Engineer: The target is the omega subunit of DNA-directed RNA polymerase from Pseudomonadota, and the binder is a 121-residue nanobody.

Target sequence: MARVTVEDCLDNLENRFELVMVASKRARQLAVGGKDAKVEWENDKPTVVALREISAGLIDRSVLEDAEEF

Starting nanobody: QVQLVESGGGLVQAGGSLRLSCTASGYSISIFNMAWYRQAPGKERELVAAIGRTGVAVYADSVKGRFTISRDNTKNTVSLQMDSLKPEDTAVYYCNARLVIKGRPYPEDFWGQGTQVTVSS

The predicted pose of the binder on its target:
Amino acid sequence: MARVTVEDCLDNLENRFELVMVASKRARQLAVGGKDAKVEWENDKPTVVALREISAGLIDRSVLEDAEEF
Amino acid sequence: QVQLVESGGGLVQAGGSLRLSCTASGYSISIFNMAWYRQAPGKERELVAAIGRTGVAVYADSVKGRFTISRDNTKNTVSLQMDSLKPEDTAVYYCNARLVIKGRPYPEDFWGQGTQVTVSS
Repeated sequence: MARVTVEDCLDNLENRFELVMVASKRARQLAVGGKDAKVEWENDKPTVVALREISAGLIDRSVLEDAEEF
Repeated sequence: QVQLVESGGGLVQAGGSLRLSCTASGYSISIFNMAWYRQAPGKERELVAAIGRTGVAVYADSVKGRFTISRDNTKNTVSLQMDSLKPEDTAVYYCNARLVIKGRPYPEDFWGQGTQVTVSS
């Protein structure tokens, strides 16, 4: 069940292409990059956690500037 | 500039409840992602809860199930209902309005002055 939509995320990002890049990068940070989530996990997968963070304005395109994990 | 004024803080016993309110002036809050942060003495400011412009609410793990964030764009307010309070919740609570402008690389943050919440054991 999606508690967050693509439209919720696009409210805080330029377009769908940027959303894919930001969400993918953030999800990897959460899953294997050793970064803490800013929000509770709620048994969500890393991708969904990232989308929740983006929709609330907590994660933005600047995440793309972070060092590559692994 | 948007001005944010918090209210509703105070002293409460453990297990009690408080409702914080943040009223904005200068702009409609409808353009902001809104959040509550808190900072205890000697600690870094930490996210408590956030609510996006479309109403998606998110919470820090430490307040799961105890706090509820809400926004009322018609009253230009964001609120934090805090139930089952613990001494660990003692902090200054800050209202945050985050403006994301497409075409700009970074969001702009606006902060209130904070309201003290003290939870006695």

How does it sit on the target?

Analyst: The prediction finds no reliable placement for it. All structures and binding effects here come from computer modelling of the interface, with nothing measured. Numbering runs sequentially along each chain, without an antibody scheme.

Engineer: The first trial is V56I+V100F, in the binder's CDR2 and CDR3. Neither valine has a defined contact to begin with. What happens?

Analyst: The pair is predicted to stabilize the complex greatly, giving the best design so far. I56 rests against target D8 and S55, and F100 against target N12, G57 and D60. The larger hydrophobic side chains probably bury enough surface to settle the nanobody in place.

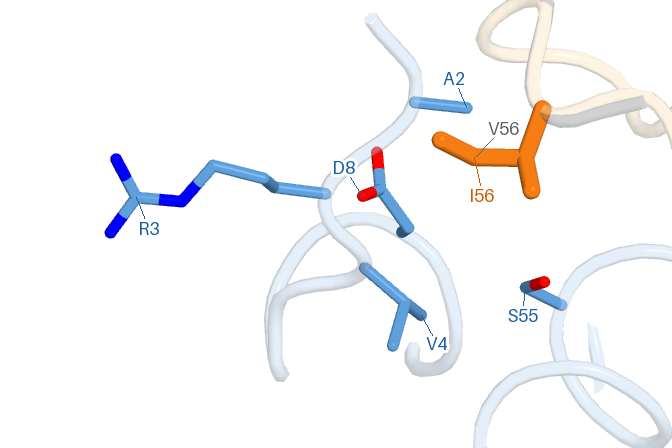
V56I near target D8 and S55, with the old side chain gray, the new one orange and target residues blue. Throughout, dashed lines are the polar contacts of just the one model drawn; the text goes by what most predictions agree on, which may be fewer bonds.

Engineer: From there, what about N33M+R98H? In CDR1, N33 hydrogen-bonds to target N12 and lies against A56 and G57. In CDR3, R98 hydrogen-bonds to the target's G57 backbone.

Analyst: That is expected to hurt badly, leaving no dependable pose, so it is dropped. Methionine lacks asparagine's amide, and histidine may be too short to replace arginine.

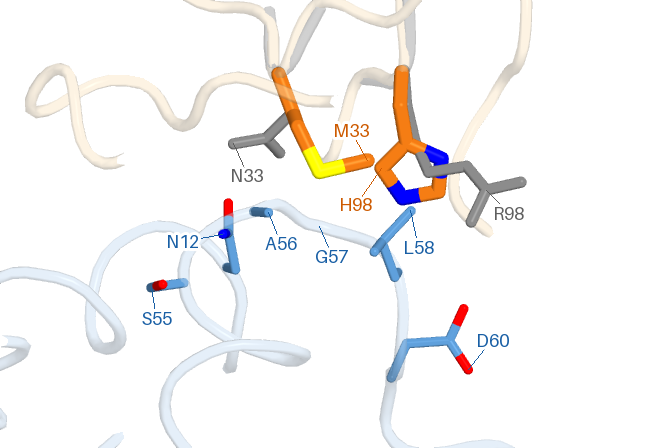
N33M+R98H overlaid on the earlier pose, near target N12, A56 and G57.

Engineer: Next is I56M+Y59H+K102N. I56 touches target D8 and S55, Y59 in CDR2 bonds through its backbone to target E40, and K102 in CDR3 hydrogen-bonds to the backbone of target L10, L13 and E14.

Analyst: The combination is computed to be highly unfavorable and is not kept. The placement becomes uncertain, perhaps because asparagine cannot reach as far as lysine, or because flexible methionine fits less snugly than isoleucine.

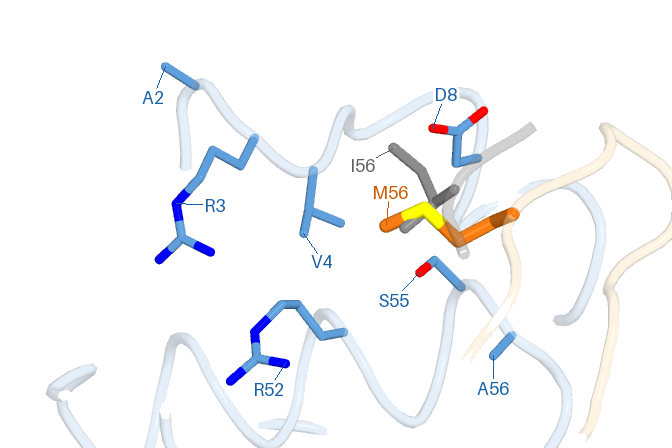
I56M near target V4, D8 and S55.

Engineer: And R53Y+I56Q+V58Y, all in CDR2? R53 leans on target D11, I56 on D8 and S55, and V58 on V39, R52 and A56.

Analyst: These are predicted to destabilize the complex severely, with no clear pose, and are discarded. Tyrosine may crowd the space that valine fills, while the other substitutions remove a positive charge beside an aspartate and a hydrophobic contact.

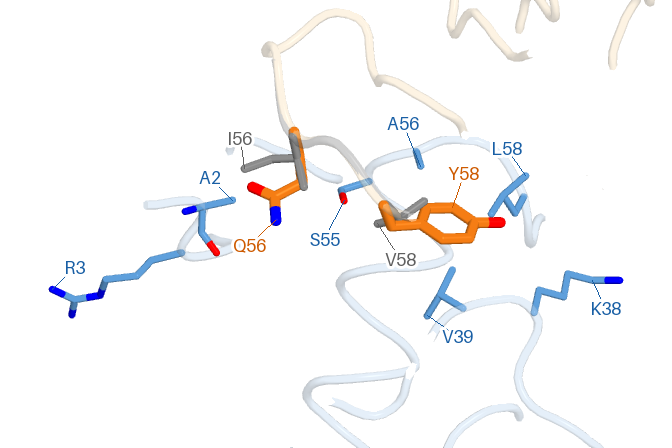
V58Y and I56Q overlaid on the earlier pose, near target V39, S55 and A56.

Engineer: How about V58Q+F100L+G103Y? V58 sits against target V39, R52 and A56, and F100 against N12, G57 and D60. The backbone of G103, in CDR3, hydrogen-bonds to target E14.

Analyst: We leave this behind, as it is expected to hurt greatly and no longer docks reliably. Glutamine puts a polar group in a partly hydrophobic spot, leucine offers less surface than phenylalanine, and the loop may need glycine's freedom to turn.

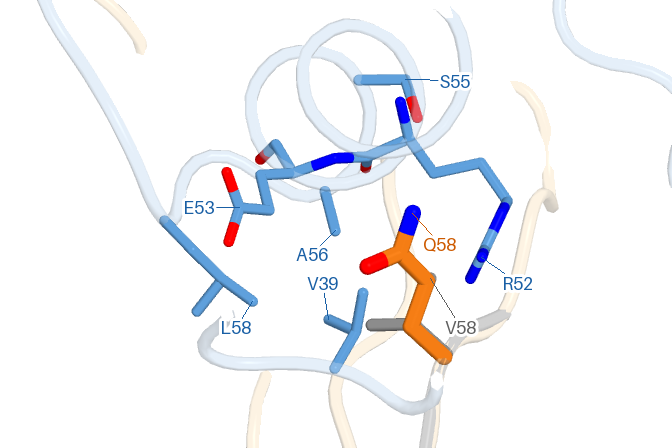
V58Q near target V39, R52 and A56.

Engineer: Consider I56V+P105W+D109E. I56 contacts target D8 and S55. In CDR3, P105 just grazes target R61, and D109 has no lasting contact.

Analyst: This is computed to be unfavorable and is not adopted, although the pose survives. V56 keeps the same partners, and E109 stays free. W105 lies against target R61 and E65, hydrogen-bonding to E65, and the binder's R104 backbone bonds to R61. But binder K102 loses its bonds to the target's L10 and L13 backbone, so the loop may be trading one grip for another.

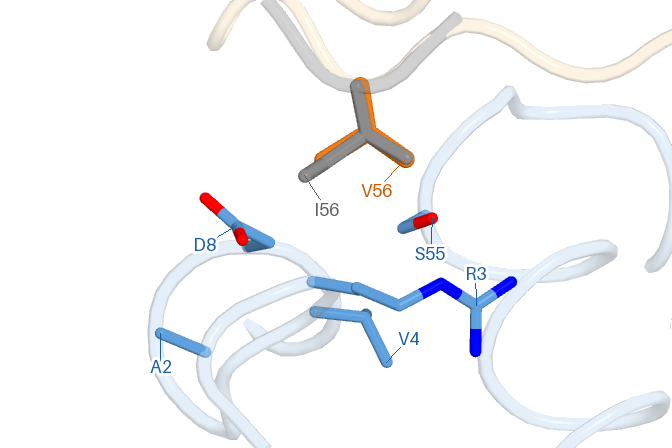
I56V near target D8 and S55.

Engineer: What of I56V+F100V+D109E? Again I56 touches target D8 and S55 and D109 has no steady partner, while F100 covers target N12, G57 and D60.

Analyst: It is predicted to destabilize the complex sharply and is set aside. Positions 56 and 109 behave as in the previous trial, but V100 reaches only target N12, and binder K102 loses its bond to the E14 backbone. Binder R53 gains a salt bridge to target D11, which T54 now also touches, without making up the deficit. The steeper fall suggests that the ring at 100 matters, though the two trials also differ at 105.

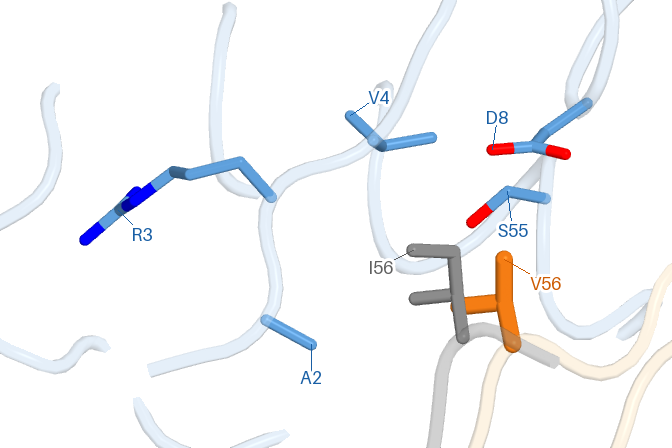
I56V beside target V4, D8 and S55.

Engineer: Take R98N+Y106S. R98 bonds to the target's G57 backbone. Y106, in CDR3, lies along target R61, S62 and E65 and hydrogen-bonds to E65.

Analyst: Shortening both is expected to hurt a great deal, so we pass over it. No trustworthy pose remains, plausibly because the new side chains fall short of the old partners.

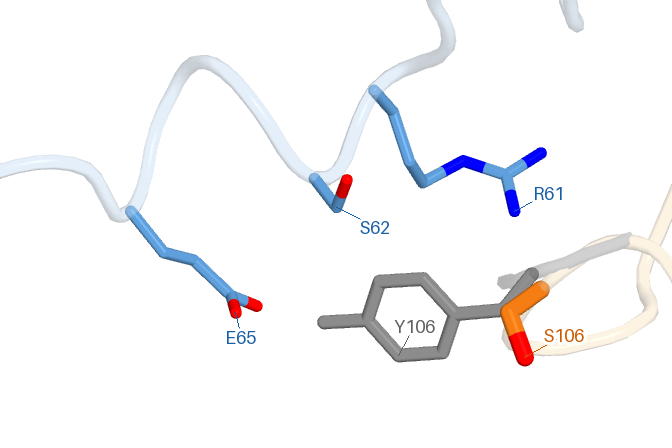
Y106S near target R61, S62 and E65.

Engineer: And G52H+F100Y+Y106D? G52, in CDR2, brushes target S55 and A56. F100 meets target N12, G57 and D60, and Y106 meets R61, S62 and E65.

Analyst: The result is computed to be very unfavorable, with no settled placement, and is dropped. Histidine may lack room at 52, and aspartate at 106 could repel target E65. The added hydroxyl at 100 cannot be judged separately.

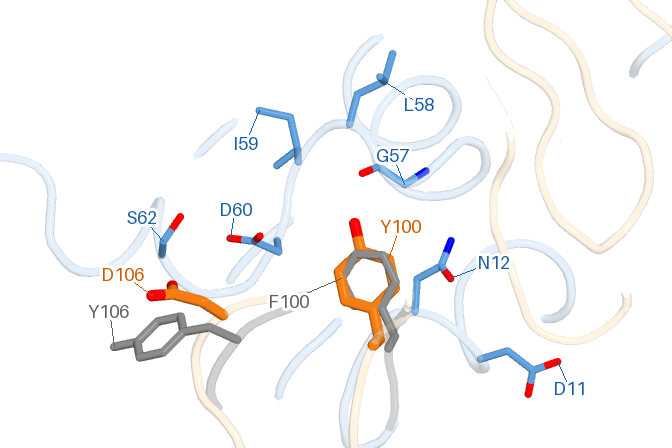
F100Y and Y106D overlaid on the earlier pose, near target N12, G57, D60 and S62.

Engineer: Now N33W+I56K+G103N. N33 bonds to target N12 beside A56 and G57, I56 touches D8 and S55, and G103's backbone bonds to E14.

Analyst: The set is predicted to destabilize the complex heavily and is discarded, its pose uncertain. Tryptophan is probably too bulky for asparagine's place. Any attraction between the new lysine and target D8 is not enough to compensate.

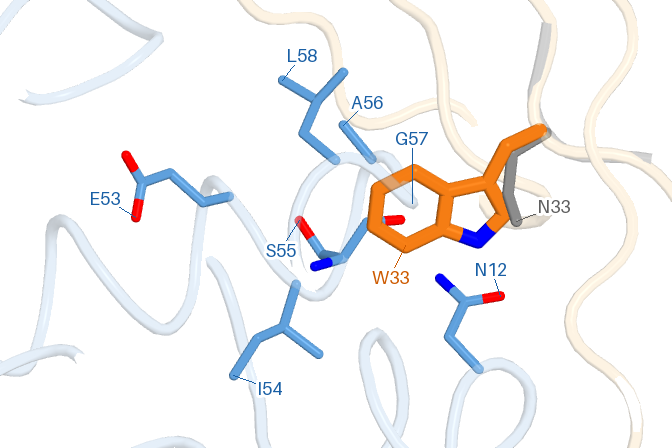
N33W overlaid on the earlier pose, near target N12, A56 and G57.

Engineer: What about Y59Q+P105L+Y106R? Y59's backbone bonds to target E40, P105 grazes R61, and Y106 lies on R61, S62 and E65, with a hydrogen bond to E65.

Analyst: These are expected to help, and this becomes the best design so far. R106 forms a salt bridge with target E65, L105 rests on R61, and Q59 keeps the backbone-to-backbone bond with E40, which needs no particular side chain. Another bond from 59 to E40 goes, as do the contacts of binder D61 and K64 with E40 and the bond from binder K102 to target L10. Charge pairing and fuller CDR3 contact may outweigh those losses.

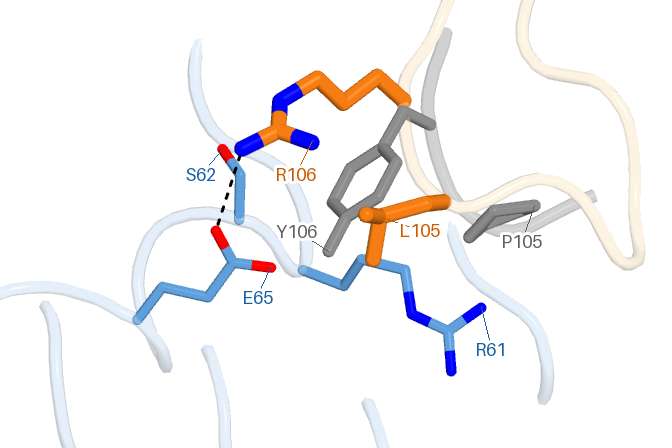
Y106R and P105L near target R61, S62 and E65.

Engineer: Building on that, what does A50V+G52R+L105F do? A50, in CDR2, touches target L58, G52 skims S55 and A56, and L105 rests on R61.

Analyst: It is computed to be strongly unfavorable and is not retained. All three side chains grow, and the pose becomes unreliable. Crowding at 50 or 52, where very small residues already reach the target, is a plausible cause.

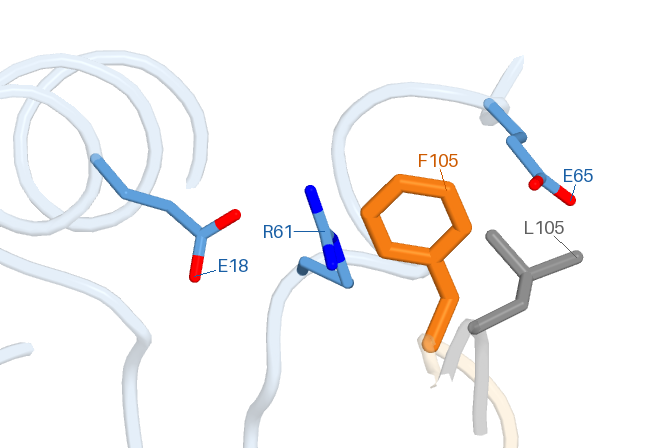
L105F overlaid on the earlier pose, near target E18, R61 and E65.

Engineer: Next comes T54H+V58M+R98Q. T54, in CDR2, touches and hydrogen-bonds to target D8. V58 meets target V39, R52 and A56, and R98 bonds to the G57 backbone.

Analyst: This is expected to hurt severely, and without a convincing pose it goes no further. Histidine and methionine may fit poorly where compact residues sit, and glutamine lacks arginine's reach and charge.

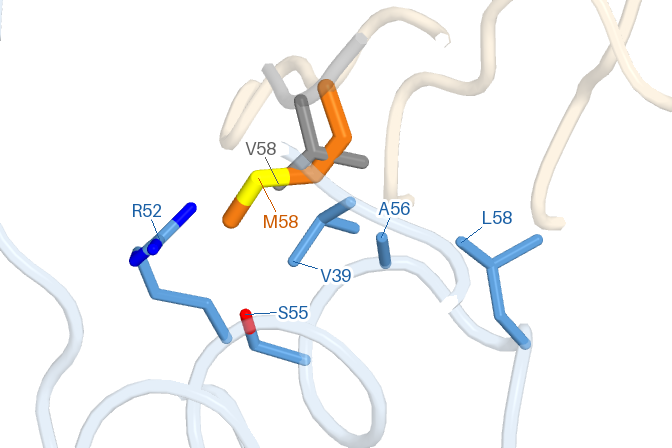
V58M near target V39, R52 and A56.

Engineer: How does I56T+Q59Y+K102R fare? I56 contacts target D8 and S55, Q59 pairs backbones with E40, and K102 now lies against E14.

Analyst: It is predicted to destabilize the complex greatly and is dropped, with no reliable placement left. Tyrosine at 59 is compatible with earlier poses and arginine preserves the charge at 102, so polar threonine at 56 is a suspect, though nothing isolates it.

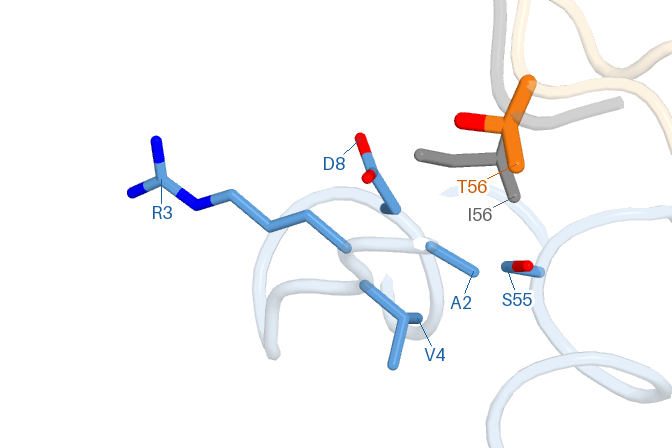
I56T near target V4, D8 and S55.

Engineer: And T54S+K102R+P107L? T54 hydrogen-bonds to target D8, K102 lies against E14, and P107, in CDR3, touches D60.

Analyst: This is computed to be favorable and is now the best design so far. S54 keeps the contact and bond with target D8. R102 lies against target E14, forming a salt bridge and bonding to its backbone. L107 touches target G57 and D60, and its backbone hydrogen-bonds to D60, perhaps using the amide hydrogen that proline lacks. These gains seem to outweigh the lost contacts of binder L47 with target K38 and of I56 with S55, and the lost salt bridge from R106 to E65.

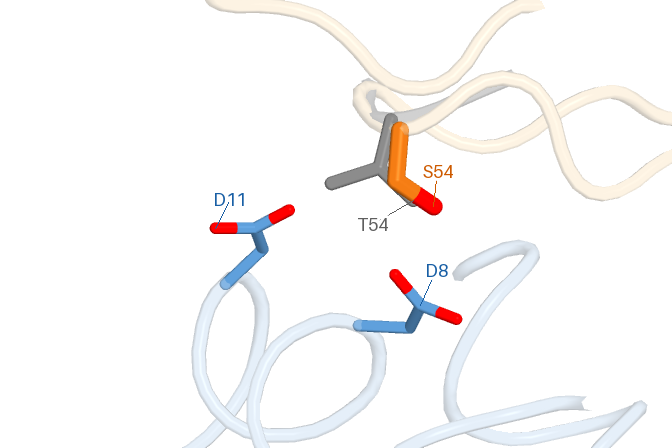
T54S near target D8 and D11.

Engineer: On that design, what about G55I+R98A? G55, in CDR2, has no persistent contact, and R98 bonds to the target's G57 backbone.

Analyst: The pair is expected to hurt badly and is discarded, as the placement turns uncertain. Alanine's side chain cannot make that bond, and isoleucine may strain a turn that suits glycine.

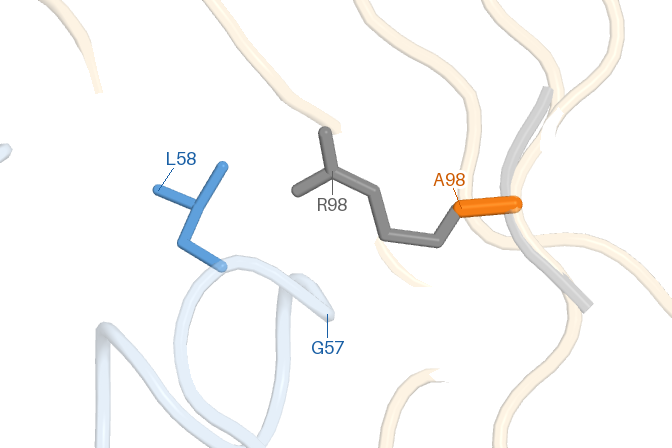
R98A overlaid on the earlier pose, near target G57 and L58.

Engineer: Consider G52M+R53Y+L105H. G52 lightly touches target S55 and A56, R53 leans on D11, and L105 now rests on S62 and E65.

Analyst: Together they are predicted to destabilize the complex drastically, so they are not kept. No clear pose emerges. As in the other substitutions at 52, a sizeable side chain may push the target away, and tyrosine again removes the positive charge near target D11.

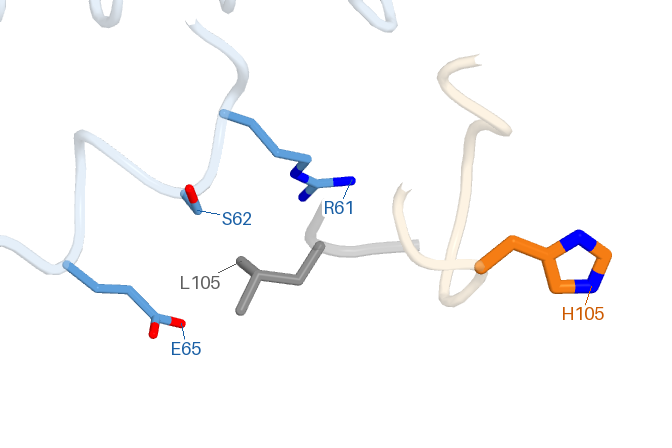
L105H overlaid on the earlier pose, near target R61, S62 and E65.

Engineer: What about A50G+S54P? A50 touches target L58, and S54 hydrogen-bonds to D8.

Analyst: That is computed to be deeply unfavorable, lacks a dependable pose and is set aside. Glycine removes the methyl group facing the target's leucine, while proline removes the hydroxyl and may distort CDR2.

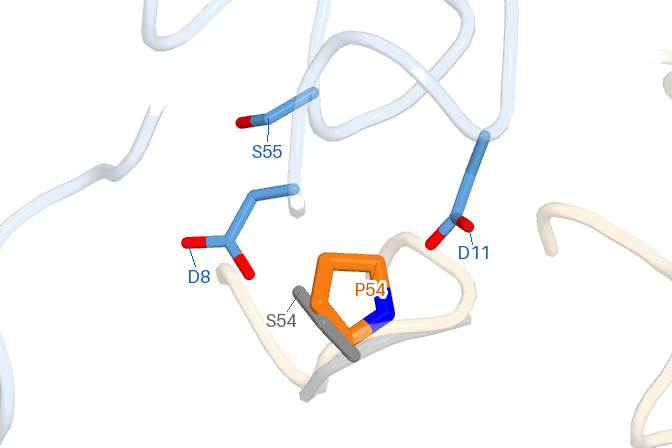
S54P overlaid on the earlier pose, near target D8, D11 and S55.

Engineer: And N33K+S54A+L105Y? N33 bonds to target N12 and touches A56 and G57, S54 bonds to D8, and L105 rests on S62 and E65.

Analyst: These are expected to hurt greatly and are dropped, again with no trustworthy placement. Lysine may be too long for the space at 33, and alanine has no hydroxyl to offer target D8.

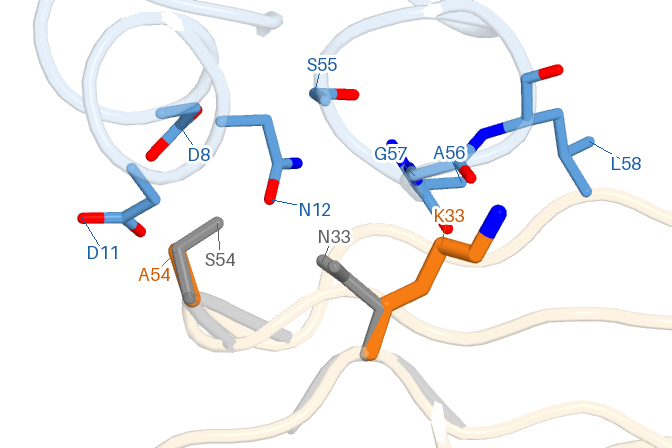
N33K and S54A overlaid on the earlier pose, near target D8, N12, A56 and G57.

Engineer: Which design comes out best overall?

Analyst: The one carrying T54S+V56I+Y59Q+V100F+K102R+P105L+Y106R+P107L. It is predicted to form a far more stable complex than the start, with a confidently modelled interface.

Final nanobody: QVQLVESGGGLVQAGGSLRLSCTASGYSISIFNMAWYRQAPGKERELVAAIGRSGIAVQADSVKGRFTISRDNTKNTVSLQMDSLKPEDTAVYYCNARLFIRGRLRLEDFWGQGTQVTVSS

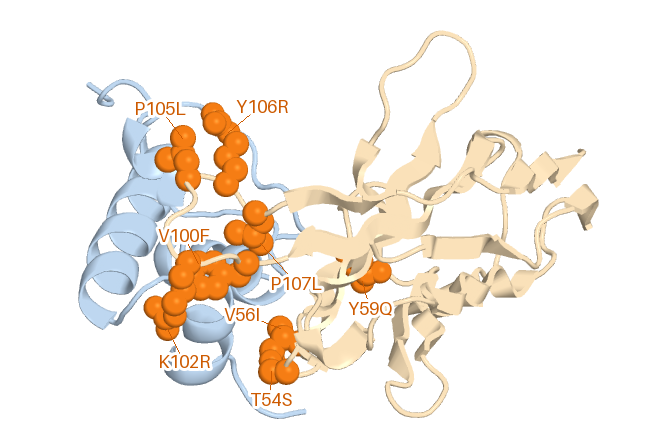
The whole final complex, with the target pale blue, the binder pale orange and side chains that differ from the start as orange spheres.

Engineer: So what does this target want from a binder?

Analyst: Substitutions always come in groups here, so preferences at single positions are inferences. The predictions favor a close fit over the target's S55 to L58 stretch and its neighbors. On the binder, that means N33 bonding to target N12, long R98 reaching the G57 backbone, A50 and framework L47 against L58, and glycine at 52. Compact hydrophobic residues suit CDR2, with V58 against target V39, R52 and A56, and I56 against D8.

Toward the target's acidic residues, the predictions favor a small hydroxyl at 54 for D8, arginines at 53 and 102 for D11 and E14, and backbone bonds from 59 to E40, G103 to E14 and L107 to D60. CDR3 adds surface through F100, which ends up against target N12, L13 and E14, and through L105 and R106 near S62.

The predictions argue against bulk at 33, 50, 52 and 58, polar residues at 56, shorter side chains at 98, 100 and 106, and losing the hydroxyl at 54 or the glycine at 103. Aromatic rings at 105 appear only in designs that fare worse, even when they add contacts.